# Shaping a nanobody against a DUF1801 protein

The target is a bacterial protein containing a DUF1801 domain.

Target sequence: MAKKAIPADVQQRAVEVVERFNREVLGSDCICYVPRFKGVFLYLDRQGAAAPGPICRLKYTGSFEKWEFAIFKYSSMTYDSHEWMFPGSQFIDGTIEGAMKAGMEAYPG

The binder is a nanobody, whose binding loops are called CDR1, CDR2 and CDR3.

Starting sequence: QVQLVESGGGLVQAGGSLRLSCAASGFTFRIAVMAWFRRAPGKEREFVAYISGLFGTIEYTDSVKGRFTISRDHAKNTVSLQMNSLRPEDTAVYYCAKIDGYFNGELAYWGQGTRVTVSA

Predicted structure:
């Protein structure tokens, strides 16, 4: 089976968005998001917290403004794209920035 | 070490008001999500309200909307719960919480609780 991947230019744009958010919103507190790419997915993990680990996953759908969001659930150790009843879900709007805001509300520390 | 100390509980007649306060220390208050939970006799702990640090998001459980107001004071590292129009069903031990993750089960830090009793 051939593996699909997020195009390199899309990956670079995504990294720039994550780095800007880390710098401008999170600042010197060092609770930064770290992007990981695997296949069509962008995983957003958080470093610098007491327990770094997965926050959410974004599926690339062919449009930079239409990423499909899934929250990571530590209770089940899975990403759940059907879960939307949680603090911060109001920020989910198809953008990477919205996903990062949602993740900060769902997993603030 | 995370410390959360609640105060302001007591006995009040129905229709009255109380203000709960939670003094927080041992963590970065600016970014924390702080919450109030309560436990009525014989029941499980239930969500009352939360307030986020970064984006100012505030949510309440339906049964307290319009009667309770959560607020935070960044200078004093405190979170408060103003409880108006109190009802006997609001009787519970109220707990301040620092939420580390919504889906993490017991990954929250809890205060010792402050008792609120609302008499008919």
């Amino acid at each position: 089976m051939a593996k699909k991947a997020i195009p390199a230019d899309v990956q670079q744009r995504a990294v720039e968005v994550v780095e800007r958010f880390n710098r401008e919103v999170l600042g010197s507190d060092c609770i930064c998001y770290v992007p990981r790419f695997k296949g069509v997915f962008l995983y957003l993990d958080r470093q610098g917290a007491a327990a770094p680990g997965p926050i959410c996953r974004l599926k690339y759908t062919g449009s930079f403004e239409k990423w499909e969001f899934a929250i990571f659930k530590y209770s089940s150790m899975t990403y759940d794209s059907h879960e939307w009843m949680f603090p911060g879900s109001q920020f989910i709007d198809g953008t990477i920035e919205g996903a990062m805001k949602a993740g900060m509300e769902a997993y603030p520390g | 070490q995370v410390q959360l100390v609640e105060s302001g509980g007591g006995l009040v007649q129905a229709g009255g008001s109380l203000r709960l306060s939670c003094a927080a220390s041992g963590f970065t208050f600016r970014i924390a999500v702080m919450a109030w939970f309560r436990r009525a006799p014989g029941k499980e702990r239930e969500f009352v309200a939360y307030i986020s640090g970064l984006f100012g998001t505030i949510e309440y459980t339906d049964s307290v909307k319009g009667r309770f107001t959560i607020s935070r004071d960044h200078a004093k590292n405190t979170v408060s719960l103003q409880m108006n129009s109190l009802r006997p069903e609001d009787t519970a031990v109220y707990y301040c919480a620092k939420i580390d993750g919504y889906f993490n089960g017991e990954l929250a830090y809890w205060g010792q609780g402050t008792r609120v009793t609302v008499s008919a």

The site spans the target's loop around F86 and P87, a helix carrying M104, E105 and A106, and the tail from Y107 to G109. Residues are numbered sequentially along each chain, without an antibody numbering scheme. All structures and binding outcomes here come from computational prediction, not measurement. Each mutant is made from the working design, the best so far, and compared with it.

## CDR2 and the tip of CDR3

The first mutant, S52->H + Y102->R, gives a predicted loss. Originally, binder S52 hydrogen bonds to target E105, while binder Y102 lies against target F86, P87 and A106 and forms a backbone hydrogen bond with A106. The mutant cannot be placed reliably on the target, and either edit could be responsible.

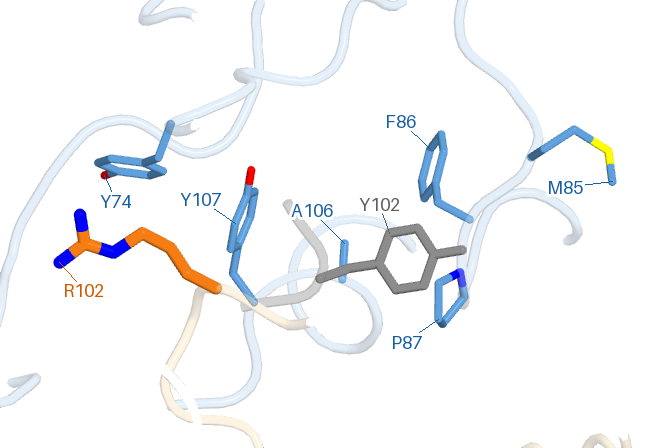
Y102->R is laid onto the earlier design's pose near target F86, P87 and A106, with the old side chain gray, the new one orange and target residues blue. The close-ups each come from a single predicted structure, whose polar contacts are dashed; the text goes by what most predictions agree on, which may be fewer bonds.

With S52->K alone, the modelled interaction gets weaker. Lysine might seem a natural partner for target E105, yet no dependable binding arrangement emerges. The position probably suits a short hydrogen bond donor better than a long charged one, and limited room would fit the histidine mutant too.

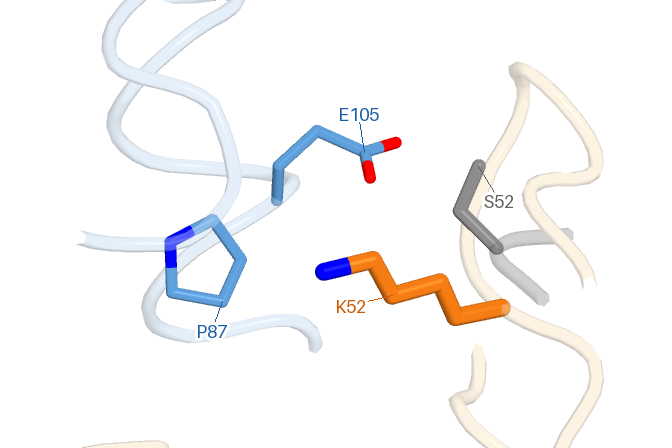
S52->K is shown beside target P87 and E105.

Y102->P brings a predicted gain and enters the working design. Proline rests against target K73, E83 and F86, and the nanobody shifts. Binder V33 and I99 now meet target P87, and binder G101 takes over the backbone hydrogen bond to target A106. In exchange, binder D100 loses its backbone bond to target G109, and binder F103 leaves target I71 and K73. Proline restricts the backbone, so it may favor a loop shape suited to this new seating.

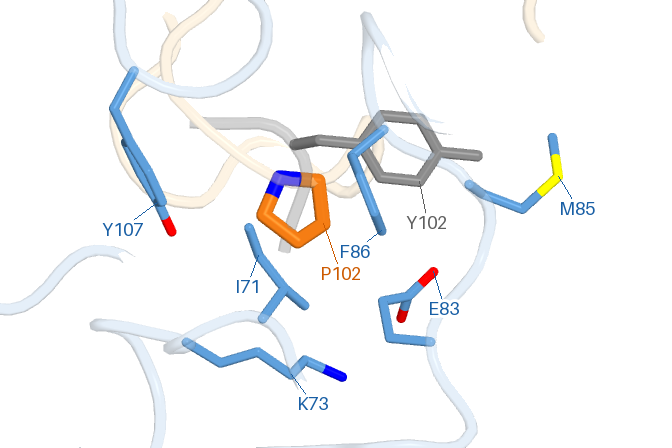
Y102->P is shown near target K73, E83 and F86, with the old binder laid onto the new pose.

## CDR1 and CDR3 around the target's prolines

I31->T leaves the modelled interaction essentially unchanged and is not kept. Both side chains only graze target P108, which suggests that this binder position contributes little. A new contact between binder F55 and target M104 brings no evident benefit.

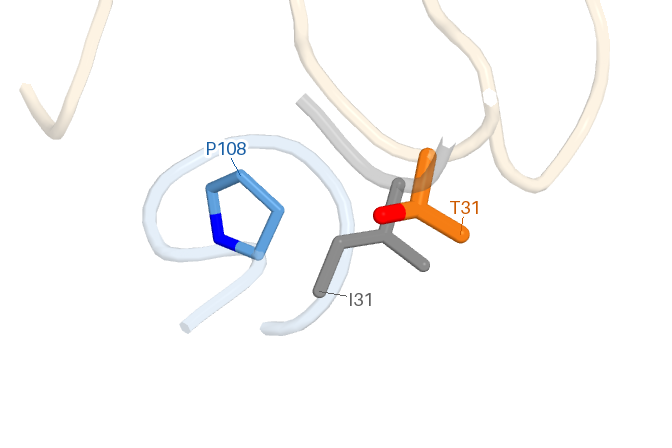
I31->T is shown beside target P108.

For V33->T + E106->D, the modelled interaction gets stronger, and both edits are carried forward. Binder V33 touches target P87 and P108; the similarly sized threonine keeps P87 and adds a hydrogen bond to the backbone of target E105. Binder D106, shorter than glutamate, still touches target S75 but gives up the contact with target K73 and the hydrogen bonds to Y74 and S75. Elsewhere, binder E59 gains a hydrogen bond to target Q90, while binder F55 leaves target F91. Threonine's hydroxyl is a plausible cause of the gain, but neither edit is tested alone.

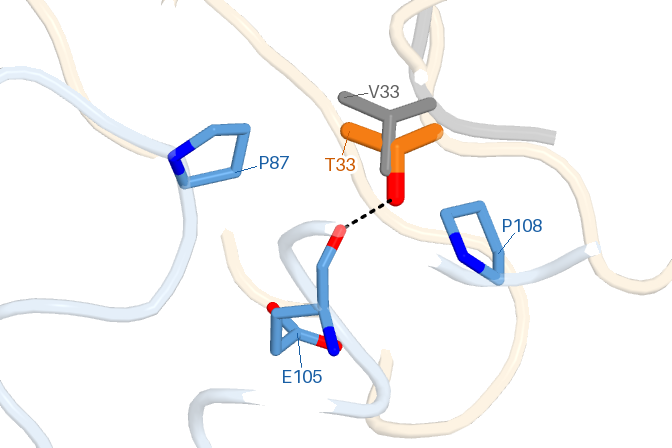
V33->T is shown with target P87, E105 and P108.

D100->L + G101->S produces a large predicted loss. Binder position 100 only skims the target's tail before and after. At binder position 101, serine touches target Y107, but the backbone bond to target A106 is gone. Binder T33 trades target P87 and E105 for P108, and binder Y50 loses its hydrogen bond to the backbone of target G88. New contacts from binder R30 and I31, to target L26 and I31 respectively, do not compensate. A side chain at 101 may disturb the seating, although the leucine could also contribute.

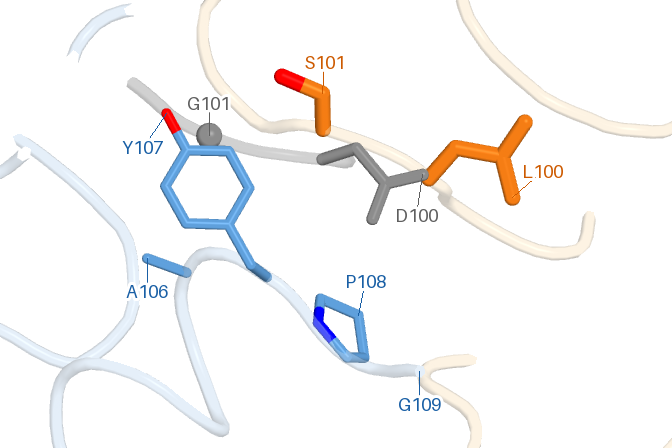
D100->L + G101->S is shown along target A106, Y107, P108 and G109.

A32->L makes the modelled interaction weaker. Leucine, like alanine, merely brushes target P108, and binder E59 loses its packing against target Q90. The extra bulk gains nothing, but these contacts do not clearly explain the loss.

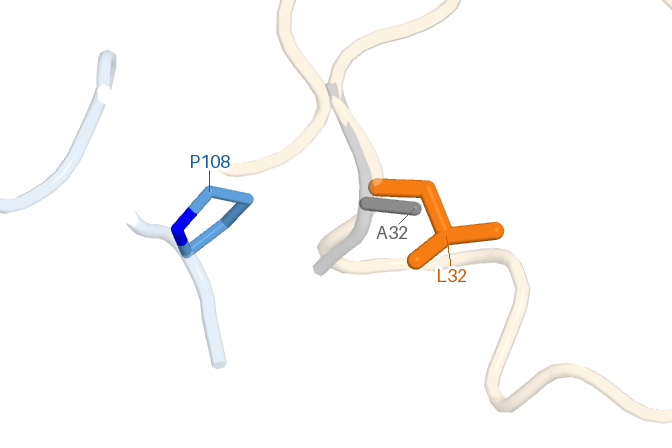
A32->L is shown next to target P108.

## Along the CDR3 loop

A large predicted loss follows I99->W. The binder's isoleucine makes a nonpolar contact with the ring of target P87, whereas the tryptophan mutant has no reliable placement. The much larger indole probably cannot fit the same space.

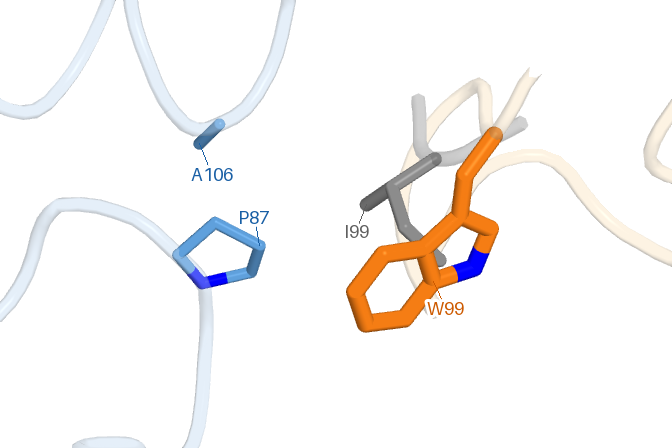
I99->W is shown with target P87 and A106.

With G101->L, the modelled interaction gets much weaker. Binder G101 forms the backbone hydrogen bond to target A106, and with leucine there the complex becomes uncertain. Glycine can approach closely and adopt backbone angles that other residues disfavor. Either property could explain both this result and the earlier serine mutant.

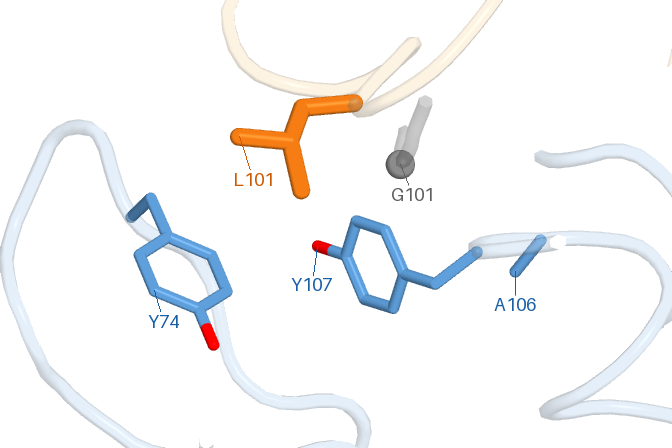
G101->L is shown near target Y74, A106 and Y107.

P102->G also gives a large predicted loss. The binder's proline sits against target E83 and F86, and no convincing pose is found with glycine. This edit removes the ring's contact surface and frees the backbone, suggesting that proline offers more than simply being smaller than tyrosine.

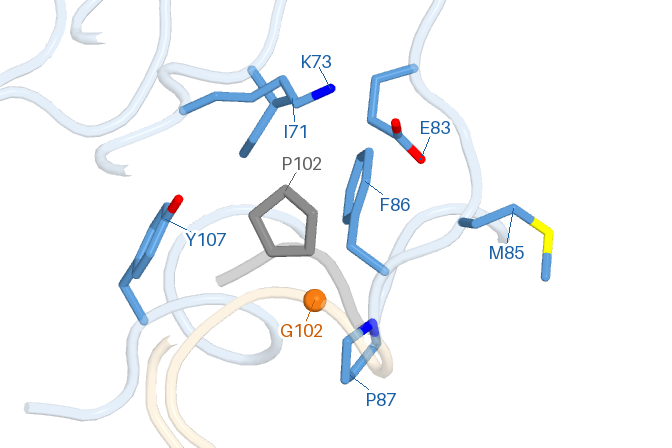
P102->G is shown among target I71, K73, E83 and F86.

D100->G is predicted to be about neutral, so the working design keeps aspartate. Either residue makes only glancing contact around target A106 and Y107, and a salt bridge between binder R30 and target D29 appears without a net gain. The aspartate side chain seems dispensable, which points toward serine as the likelier problem in D100->L + G101->S.

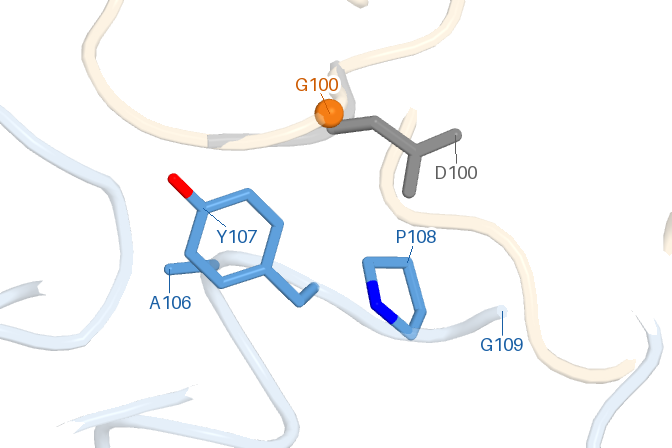
D100->G is shown alongside target A106, Y107, P108 and G109.

K98->S results in a predicted loss. The binder's lysine just reaches target G109, while serine has no lasting contact. So marginal a contact explains little; lysine may instead help support the base of CDR3.

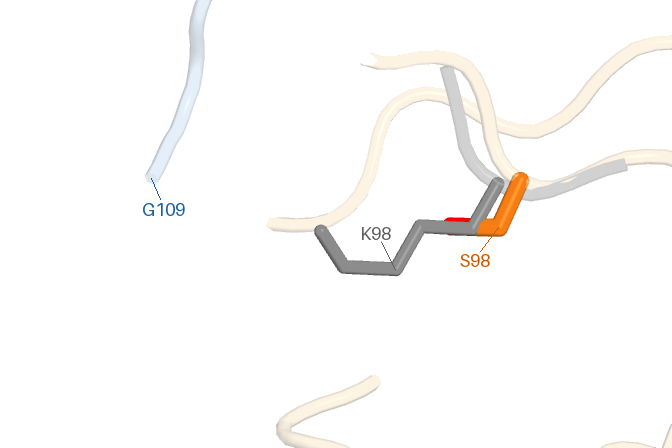
K98->S is shown near target G109.

## Around the target's last helix and central loop

L54->Y strengthens the modelled interaction and joins the working design. The binder's leucine contacts target M104. Tyrosine preserves this, lies against target P108, and hydrogen bonds to target R46 and the P108 backbone. Binder F55 also regains target F91. An aromatic ring tipped with a hydroxyl appears well suited to a nonpolar patch with polar groups at its edge.

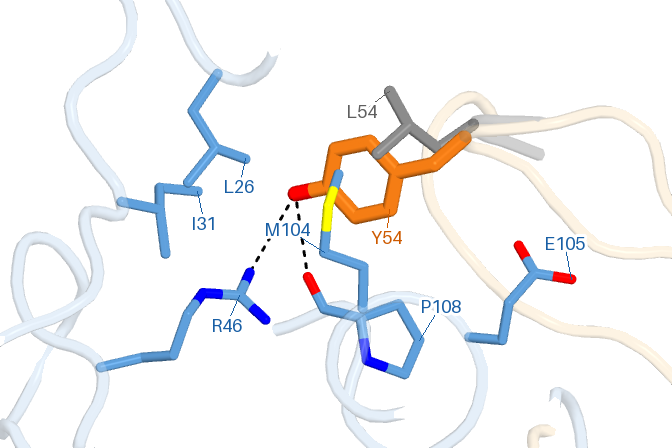
L54->Y is shown with target R46, M104 and P108.

The outcome of T33->K is a large predicted loss. Binder T33 touches target P87 and bonds to the backbone of target E105, but the lysine mutant cannot be positioned with confidence. Valine and threonine are both accommodated, so compactness probably matters here. As at binder position 52, a nearby glutamate is not enough to make lysine suitable.

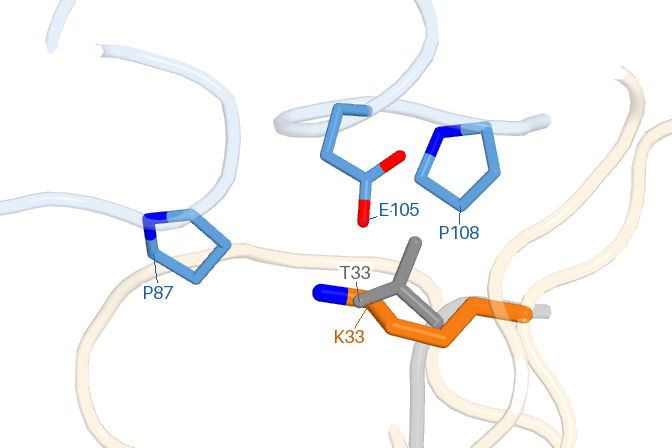
T33->K is shown with target P87, E105 and P108.

F103->Y yields a predicted gain and is retained. In the current pose, both residues lie against target M85, F86 and P87 and form a backbone hydrogen bond with M85. The differences arise elsewhere: binder Y50 gains a hydrogen bond to target E105, binder P102 reaches target I71, and binder F55 loses target F91. The added hydroxyl has no evident partner, so its effect may be indirect.

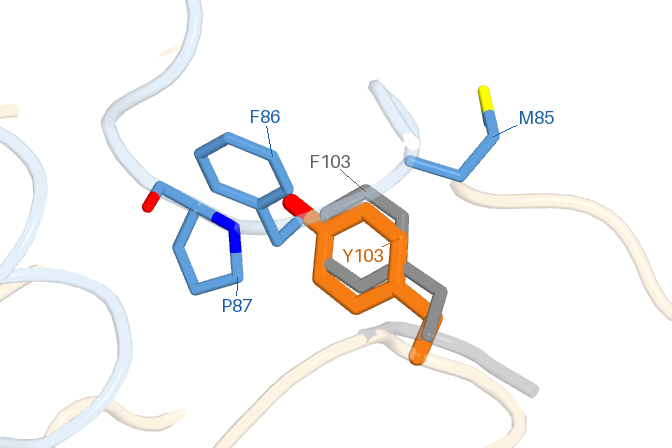
F103->Y is shown against target M85, F86 and P87.

After G101->V, the modelled interaction is much weaker. Valine replaces the glycine that bonds to the backbone of target A106, and no trustworthy arrangement remains. Together with the serine and leucine mutants, this suggests that binder position 101 tolerates side chains poorly.

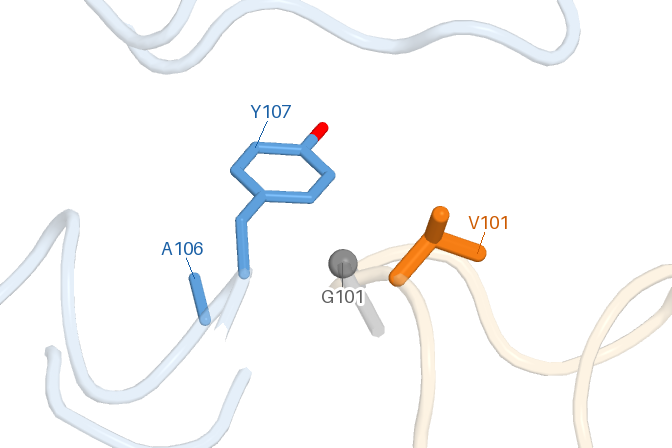
G101->V is shown beside target A106 and Y107.

## The whole interface

The best design carries V33->T + L54->Y + Y102->P + F103->Y + E106->D. It shows a large predicted gain over the start, and its interface is modelled with confidence.

Final sequence: QVQLVESGGGLVQAGGSLRLSCAASGFTFRIATMAWFRRAPGKEREFVAYISGYFGTIEYTDSVKGRFTISRDHAKNTVSLQMNSLRPEDTAVYYCAKIDGPYNGDLAYWGQGTRVTVSA

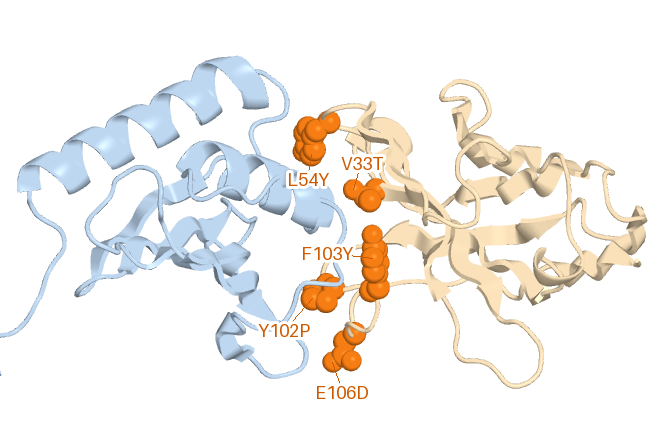
The final complex is shown with the target pale blue, the binder pale orange and the side chains that differ from the start as orange spheres.

The predictions favor a binder that surrounds target P87 with nonpolar surface, here from binder T33, Y50, I99 and Y103, and offers hydroxyl groups to target E105, here from binder Y50, S52 and T57, with T33 bonding to its backbone. Aromatic binder residues Y54 and F55 cover the patch around target M104, and tyrosine is preferred to leucine at 54.

In the binder's CDR3, they favor glycine at 101 for the backbone bond to target A106, proline at 102, and tyrosine at 103 against the target's loop. Binder positions 31 and 100 appear more forgiving. The edits to avoid are lysine at 33 or 52, added bulk at 32 or 99, serine in place of K98, glycine at 102, and a side chain at 101.